# Antibody Fv designs against a Lactobacillaceae helix-turn-helix transcriptional regulator

Target, the regulator or one domain of it: MSLKEIRKQRGITQLNLVDMLYEDKYIISATVISNFEHGKSIEIDTINRIAKVLNVPVEELYTDEIRASNSK

Starting Fv, numbered sequentially along each chain: VH: EVQLVESGGGLVQPGGSLRLSCAASGFEINNHRTHWVRQAPGKGLEWVASIRPIRPSTSYADSVKGRFTISADTSKNTAYLQMNSLRAEDTAVYYCARRILVEIGGGVVYLFEYWGQGTLVTVSS VL: DIQMTQSPSSLSASVGDRVTITCRASQSVIGDNLAWYQQKPGKAPKLLIYSASILQSGVPSRFSGSRSGTDFTLTISSLQPEDFATYYCQQVHFSLSATFGQGTKVELK

Computed backbone of the complex, before any changes:
């Protein structure tokens, strides 16, 4: 599953996710989330924070294609 | 459609307790911060407490700390306000509301767009 | 904590009047993050304006908002019978809470 799929299953917009991070004093723009969902690199600390706020393992945020590409 | 419905208000003596409920539909409360805002008769709006159930986070106004407890049961999609040691000044209509975030010109703003109808709490001898 | 001070506390006006309500923040705010709400007796507040000057969908164009420094203004250009209500400003800066002004009651003269 991916971040986009997890968000949509839970009814969370990208802005709702930004709001959750803001409440934990982690400030990012919605563009950072959009970039990640489109396969662009973002800071690992941001990925970890998104995983934490959503209470999911970090690896669940990546698409199956990206997970397969990163497999060793 | 998003809806919030408060219940549990009533008449109570000073020092008594009540539990208010905020039943939500059209969204999952686990993923959003739910707020309680009260309004004493003929007075303005006063924020009381908020909860985000996921990775739980609560906040309280100084006027209610130690007496009120906000909680949520995500399986019932319902937030609660447990009010103990009630005082006459706690007499009010209690609203629950969901804060939303809107993106404006690359920035963000917060607003309360979704409110319940309110439930009246009267604390009187 | 940011404090919001509204003035006046109440006013009397006639249908057709221009009405101005002011809300002052105790310190400079970032991003024009102020909202205006209308509340009629027995009803929950209704959002009118957000981001200091943006009109919520479905709100009549006679309502407008503006900012000068720490002063925010709600204006009703030509008061209508349905506009007799209490108006609140609200400041939120991504906090876990909210701060409301004390309210301004607009009454029929």
């Amino acid at each position: 599953m991916s971040l986009k799929e997890i968000r949509k299953q839970r009814g969370i917009t990208q802005l709702n996710l930004v709001d959750m991070l803001y409440e934990d004093k982690y400030i990012i723009s919605a563009t950072v989330i959009s970039n990640f969902e489109h396969g662009k690199s973002i800071e690992i600390d941001t990925i970890n924070r998104i995983a934490k706020v959503l209470n999911v393992p970090v690896e669940e945020l990546y698409t199956d294609e990206i997970r397969a590409s990163n497999s060793k | 459609e998003v809806q919030l419905v408060e219940s549990g208000g009533g008449l109570v003596q000073p020092g008594g307790s009540l539990r208010l409920s905020c039943a939500a539909s059209g969204f999952e409360i686990n993923n959003h911060r739910t707020h309680w805002v009260r309004q004493a008769p003929g007075k303005g709006l006063e924020w009381v407490a908020s909860i985000r159930p996921i990775r739980p986070s609560t906040s309280y106004a100084d006027s209610v700390k130690g007496r009120f407890t906000i909680s949520a049961d995500t399986s019932k999609n319902t937030a609660y306000l447990q009010m103990n040691s009630l005082r006459a000044e706690d007499t009010a209509v209690y609203y629950c509301a969901r804060r939303i975030l809107v993106e404006i010109g690359g920035g963000v703003v917060y607003l309360f767009e979704y409110w319940g109808q309110g439930t009246l709490v009267t604390v009187s001898s | 904590d940011i404090q919001m001070t509204q003035s006046p506390s109440s006013l009397s006006a006639s249908v057709g009047d221009r009405v101005t309500i002011t809300c002052r923040a105790s310190q400079s705010v970032i991003g024009d993050n102020l909202a205006w709400y209308q509340q009629k007796p027995g009803k929950a507040p209704k959002l009118l304006i957000y981001s200091a000057s943006i009109l919520q969908s479905g709100v009549p164009s006679r309502f407008s908002g503006s900012r000068s420094g720490t002063d925010f203004t709600l204006t009703i250009s030509s008061l209508q019978p349905e506009d007799f209500a209490t108006y609140y400003c609200q400041q939120v800066h991504f906090s876990l809470s909210a701060t409301f002004g004390q309210g301004t009651k607009v009454e029929l003269k």

All structures and effects on binding are computed, not measured.

## Design 1: VH Y110F

VH Tyr110, in CDR-H3, packs against target Tyr22. The predicted affinity of the Y110F variant is similar to that of the starting Fv, which remains the incumbent. Phe110 keeps the Tyr22 contact, suggesting that the ring matters more here than its hydroxyl.

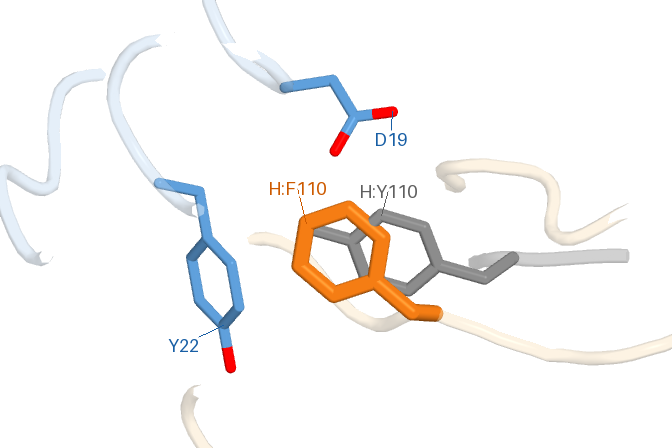
VH Y110F near target Asp19 and Tyr22, with the old side chain gray, the new one orange and target residues blue. Throughout, dashed lines are the polar contacts of just the one model drawn; only those that persist from model to model count as bonds in the text.

## Design 2: VH I54E

VH Ile54, in CDR-H2, only grazes target Arg10 and Val53. Given I54E, the variant is expected to bind about as well as the incumbent, and it is not kept. Glu54 forms a salt bridge with target Arg10, but VH Asn31 loses its contacts with target Arg10 and Ile12, and other contacts shift. The gains and losses may cancel.

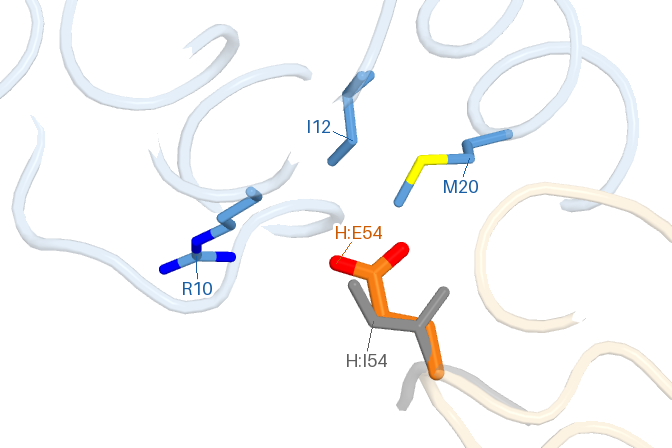
VH I54E with target Arg10, Ile12 and Met20, the old binder laid onto the new pose.

## Design 3: VH I54L

I54L replaces the same loosely engaged isoleucine with its isomer. Introducing it raises predicted binding, and the variant becomes the incumbent. Leu54 packs against target Ile12 and Met20, while VH Arg55 no longer lies close to the like charge of target Lys52. Leucine branches farther from the backbone, which probably helps it reach this nonpolar patch.

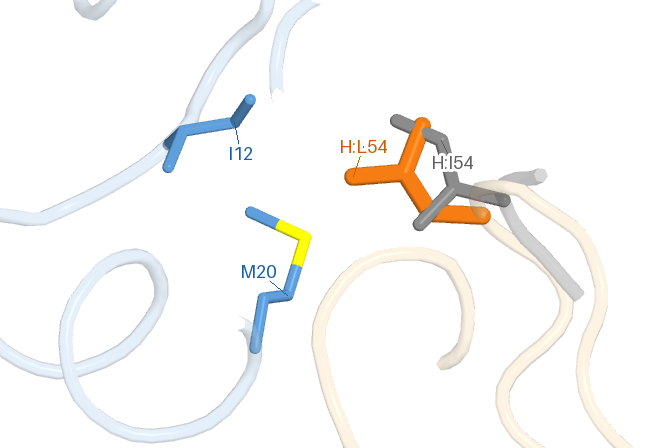
VH I54L with target Ile12 and Met20, the old binder laid onto the new pose.

## Design 4: VH N30F, V108P and Y110F with VL N33Q

VH Asn30, in CDR-H1, has no stable target contact. VH Val108 and Tyr110 pack against target Tyr22, and in the incumbent Tyr110 also hydrogen-bonds to target Asp19. VL Asn33, in CDR-L1, brushes Tyr22. Together, the mutations seem to help modelled binding, and all four are carried forward.

Pro108 contacts target Ile27 as well as Tyr22, and Phe110 keeps the packing without the hydrogen bond. Phe30 only skims target Arg10, and VL Gln33 remains marginal. Broader nonpolar contact may contribute, but no single mutation can be credited.

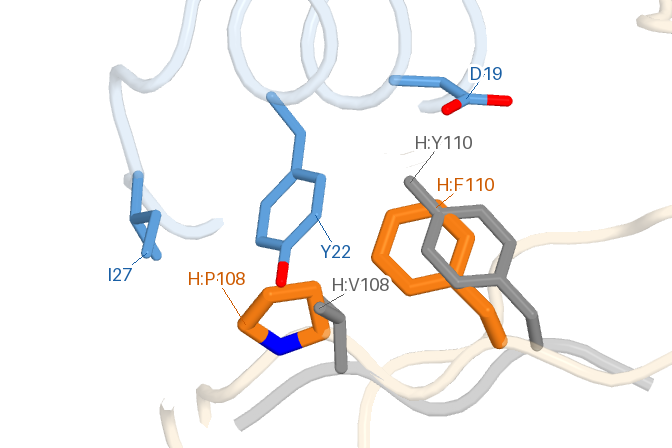
VH Y110F and V108P with target Asp19, Tyr22 and Ile27.

## Design 5: VH F30I, R52K, R99K and L101M

VH Phe30 lightly touches target Arg10. VH Arg52 (CDR-H2) and Arg99 (CDR-H3) form salt bridges with target Asp19 and Glu23, and VH Leu101 packs against target Leu15, Val18 and Asp19. The combined variant has lower predicted affinity than the incumbent and is discarded.

Both lysines keep the salt bridges, and Met101 keeps the same partners. However, Ile30 has no lasting contact, position 52 loses its packing on target Met20, and VH Leu54 leaves target Ile12. Poorer packing is a possible cause, though the mutations cannot be separated.

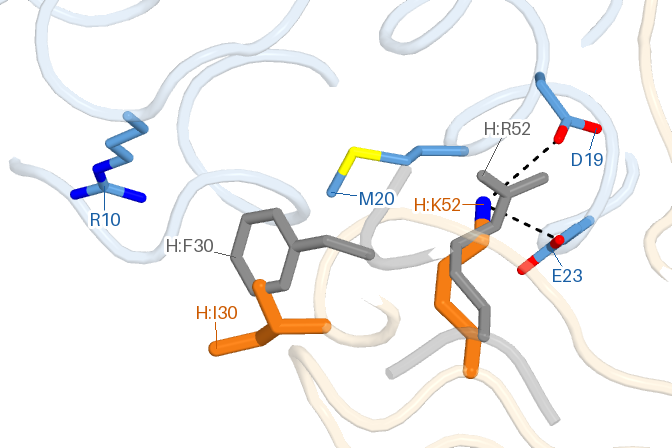
VH R52K and F30I with target Arg10, Asp19, Met20 and Glu23.

## Design 6: VH G106A

VH Gly106, in CDR-H3, makes slight contact with target Ser29. With G106A, the variant is expected to match the incumbent, which stays in place. Ala106 has no persistent target contact, so the added methyl group apparently contributes little.

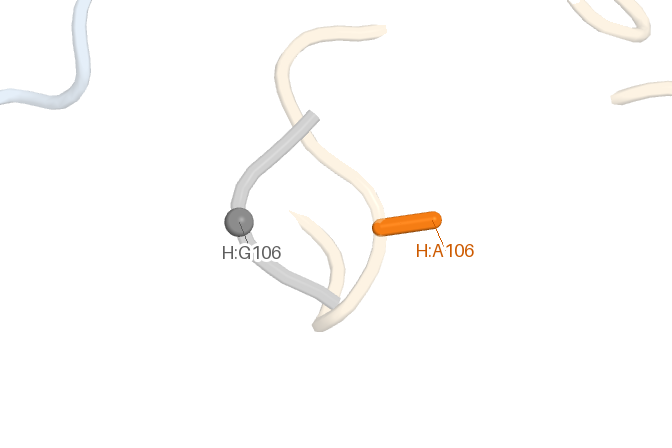
VH G106A, the old binder laid onto the new pose, with no target residue close enough to be drawn.

## Design 7: VH R52L

VH Arg52 forms salt bridges with target Asp19 and Glu23 and packs against Met20 and Glu23. Introducing R52L increases predicted binding, making this variant the incumbent.

Leu52 hardly touches the two acids, and VH Arg99 also loses its salt bridge to Glu23. New hydrogen bonds appear, however, from VH Asn31 to target Asn16, VH Arg55 to the target Met20 backbone, and VH Ser57 to target Glu23. Removing a long cation from an arginine-rich surface may let its neighbours settle more favorably.

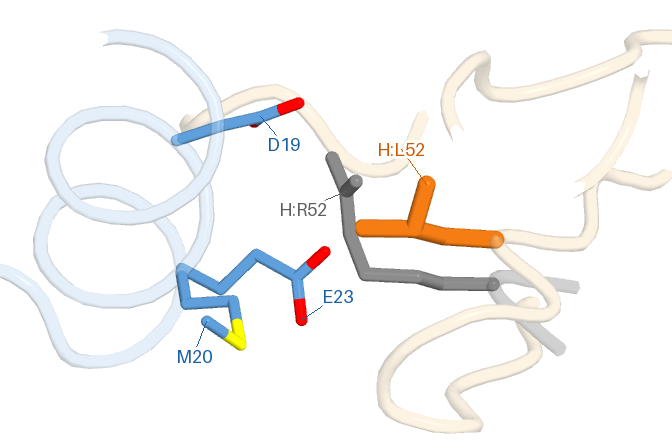
VH R52L with target Asp19, Met20 and Glu23.

## Design 8: VH L52F

VH Leu52 makes only glancing contact with target Asp19 and Glu23. L52F seems not to matter for modelled binding, so leucine stays. Phe52 packs against target Asp19, Met20 and Glu23. The site evidently has room for a ring, but the extra contact brings no clear benefit.

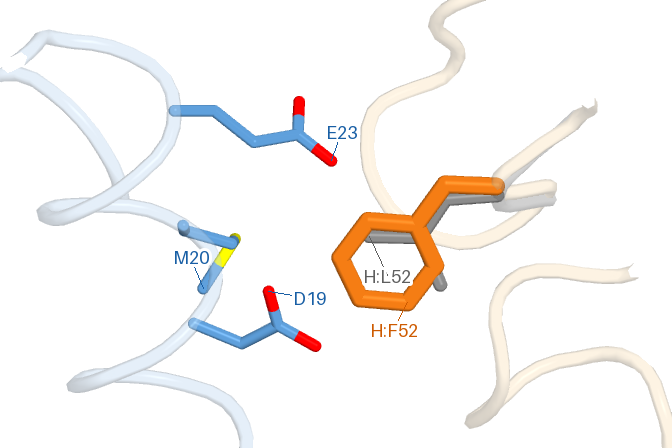
VH L52F with target Asp19, Met20 and Glu23.

## Design 9: VH L52Y

L52Y places a phenol where VH Leu52 skirts target Asp19 and Glu23. Predicted affinity is lower than the incumbent's, and the mutation is dropped. Tyr52 packs against both acids and VH Arg99 regains its salt bridge to Glu23, but VH Asn31 loses its hydrogen bonds to target Asn16 and the Gly11 backbone. Since phenylalanine is tolerated, the hydroxyl is the likely source of the disturbance.

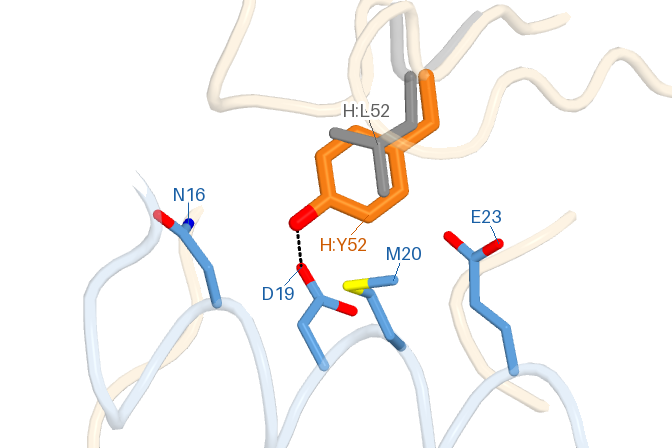
VH L52Y with target Asn16, Asp19, Met20 and Glu23.

## Design 10: VH L101S

VH Leu101 rests against Leu15 and Asp19 on a target helix. Given L101S, the variant is expected to fall far short of the incumbent, and it is set aside. Ser101 scarcely reaches either residue. VH Glu103 also loses its packing on Leu15, and the hydrogen bonds from VH Arg55 and Ser57 disappear. A bulky nonpolar side chain here probably anchors the wider interface.

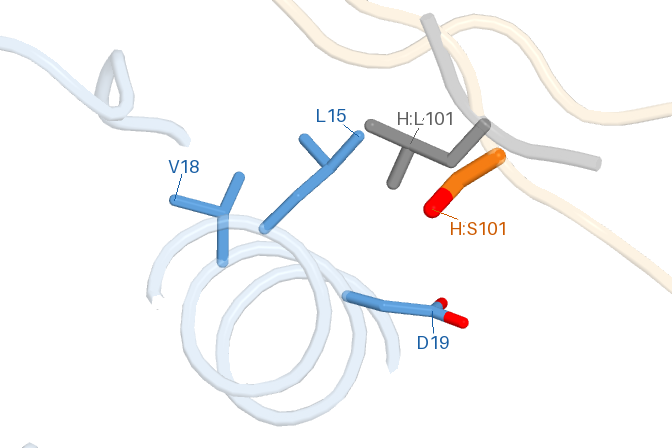
VH L101S with target Leu15, Val18 and Asp19.

## Design 11: VH F30L

VH Phe30 lies at the margin of the interface, grazing target Arg10 and Gly11. Introducing F30L sharply lowers predicted binding, so phenylalanine is retained. Leu30 still brushes Arg10, but VH Asn31 loses a hydrogen bond to target Asn16. These small changes do not explain so large a drop, although the ring may help shape CDR-H1.

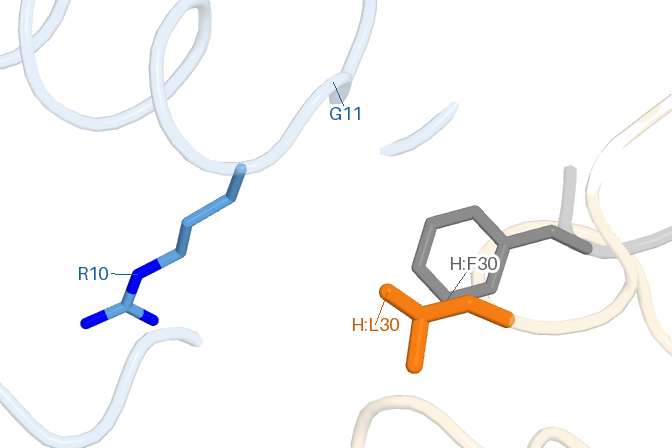
VH F30L with target Arg10 and Gly11.

## Design 12: VH L54D

In the incumbent, VH Leu54 packs against target Asn16 and Met20. L54D seems to hurt modelled binding severely and is not adopted. The variant has no reliable pose, so its contacts cannot be interpreted. A short carboxylate plausibly suits the surface around Met20 poorly, whereas the longer glutamate, tolerated in design 2 on an earlier background, can reach target Arg10.

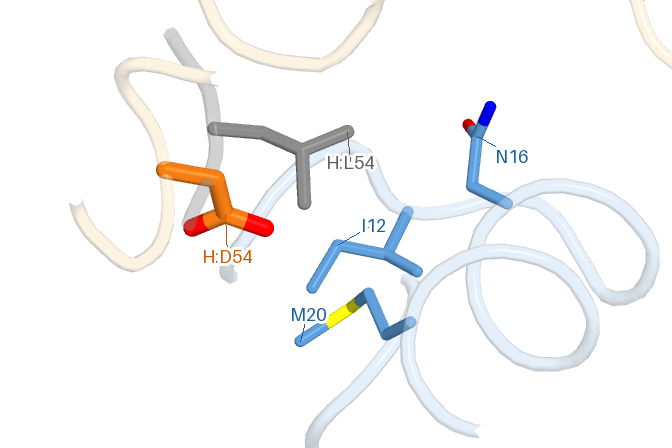
VH L54D with target Ile12, Asn16 and Met20.

## Design 13: VH L52E

L52E puts an acid in place of VH Leu52, which sits just beside target Asp19 and Glu23. The variant's predicted affinity is far lower, and the incumbent stands. Glu52 holds no target contact, and VH Arg55 loses its salt bridge to target Asp24. Repulsion from this acidic stretch is the likely cause.

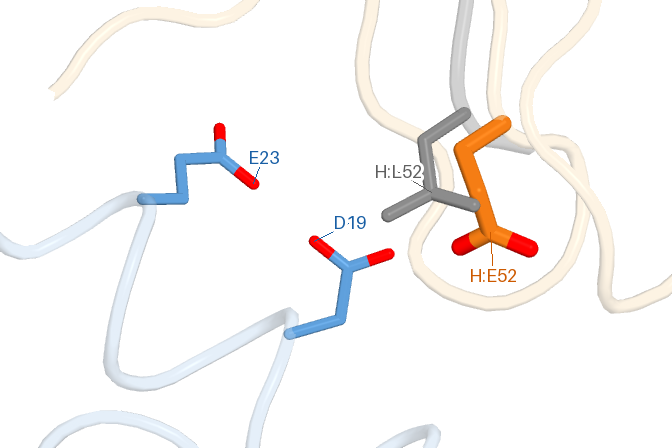
VH L52E with target Asp19 and Glu23.

## Design 14: VH R55I

VH Arg55, in CDR-H2, forms salt bridges with target Glu23 and Asp24, packs against Met20 and hydrogen-bonds to its backbone. With R55I, the variant is expected to bind much more weakly than the incumbent, so arginine stays. Ile55 packs against Met20 and Glu23 but can form none of the side-chain polar bonds. Unlike position 52, this site appears to depend on its guanidinium group.

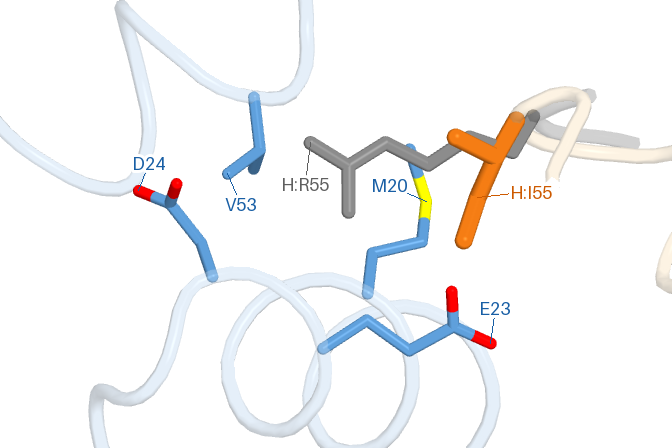
VH R55I with target Met20, Glu23, Asp24 and Val53.

## Design 15: VH I100T

VH Ile100, in CDR-H3, has no sustained contact with the target. Introducing I100T raises predicted binding, and the variant becomes the incumbent. Thr100 does not engage the target either, so contacts leave the gain unexplained. An indirect effect on the loop between VH Arg99 and Leu101 is possible.

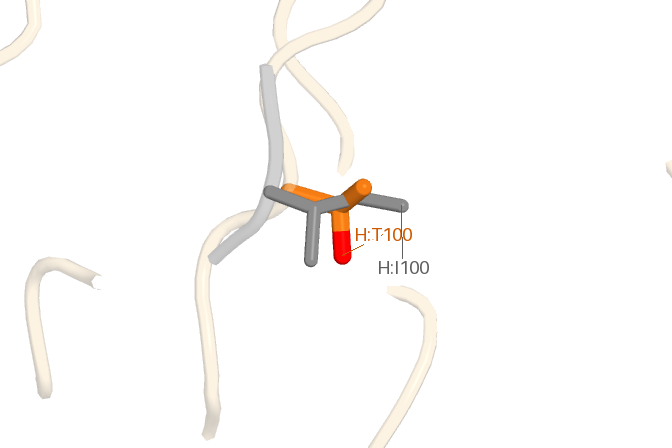
VH I100T, with no target residue close enough to be drawn.

## Design 16: VH G106Y

G106Y adds a large ring at VH Gly106, which just touches target Ser29. The mutation seems to make little difference to modelled binding and is not retained. Like alanine, tyrosine finds no stable target contact, suggesting that side chains here lie outside the interface.

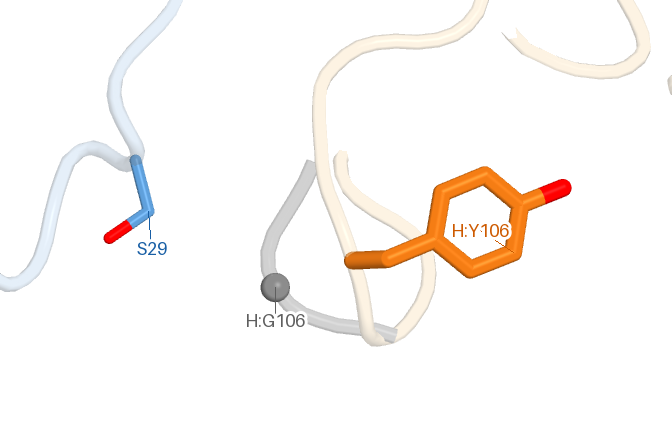
VH G106Y with target Ser29.

## Final design and what the predictions favor

Design 15 is the best overall, with a confidently modelled interface and predicted binding far above that of the starting Fv. It carries VH N30F, R52L, I54L, I100T, V108P and Y110F, together with VL N33Q.

Final sequence: VH: EVQLVESGGGLVQPGGSLRLSCAASGFEIFNHRTHWVRQAPGKGLEWVASILPLRPSTSYADSVKGRFTISADTSKNTAYLQMNSLRAEDTAVYYCARRTLVEIGGGPVFLFEYWGQGTLVTVSS VL: DIQMTQSPSSLSASVGDRVTITCRASQSVIGDQLAWYQQKPGKAPKLLIYSASILQSGVPSRFSGSRSGTDFTLTISSLQPEDFATYYCQQVHFSLSATFGQGTKVELK

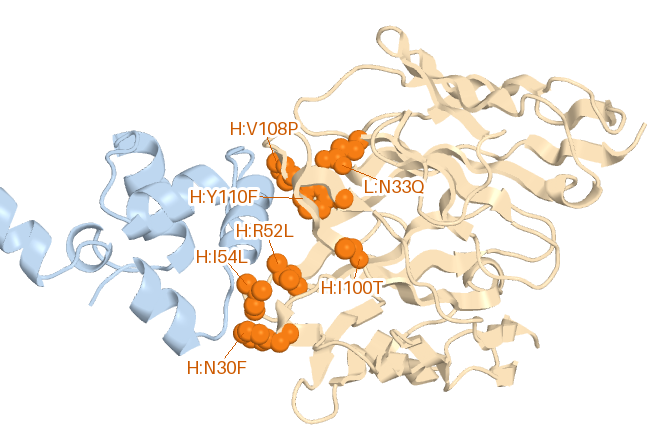
The final complex, with the target pale blue, the binder pale orange and side chains that differ from the start as orange spheres.

The predictions favor a binder that combines nonpolar packing with well-placed cations along target residues Leu15 to Asp24. Leucine suits VH 101, against target Leu15 and Asp19, and VH 54, against target Asn16 and Met20. Target Tyr22 is surrounded by VH Pro108, VH Phe110 and VL Phe94, with either tyrosine or phenylalanine acceptable at VH 110.

Among the polar contacts, VH Arg55 has the clearest support, pairing with target Glu23 and Asp24. VH Arg33 and Arg99 add salt bridges to Glu23 and Asp19, respectively, while VH Asn31 hydrogen-bonds to target Gly11 and Asn16. Positive charge does not help everywhere, since VH 52 does better with leucine or phenylalanine. The predictions also favor phenylalanine at VH 30 and threonine at VH 100 despite little or no direct contact, and are indifferent to the substitutions tried at VH 106.

The changes to avoid are glutamate or tyrosine at VH 52, aspartate at VH 54, isoleucine at VH 55, serine at VH 101 and leucine at VH 30.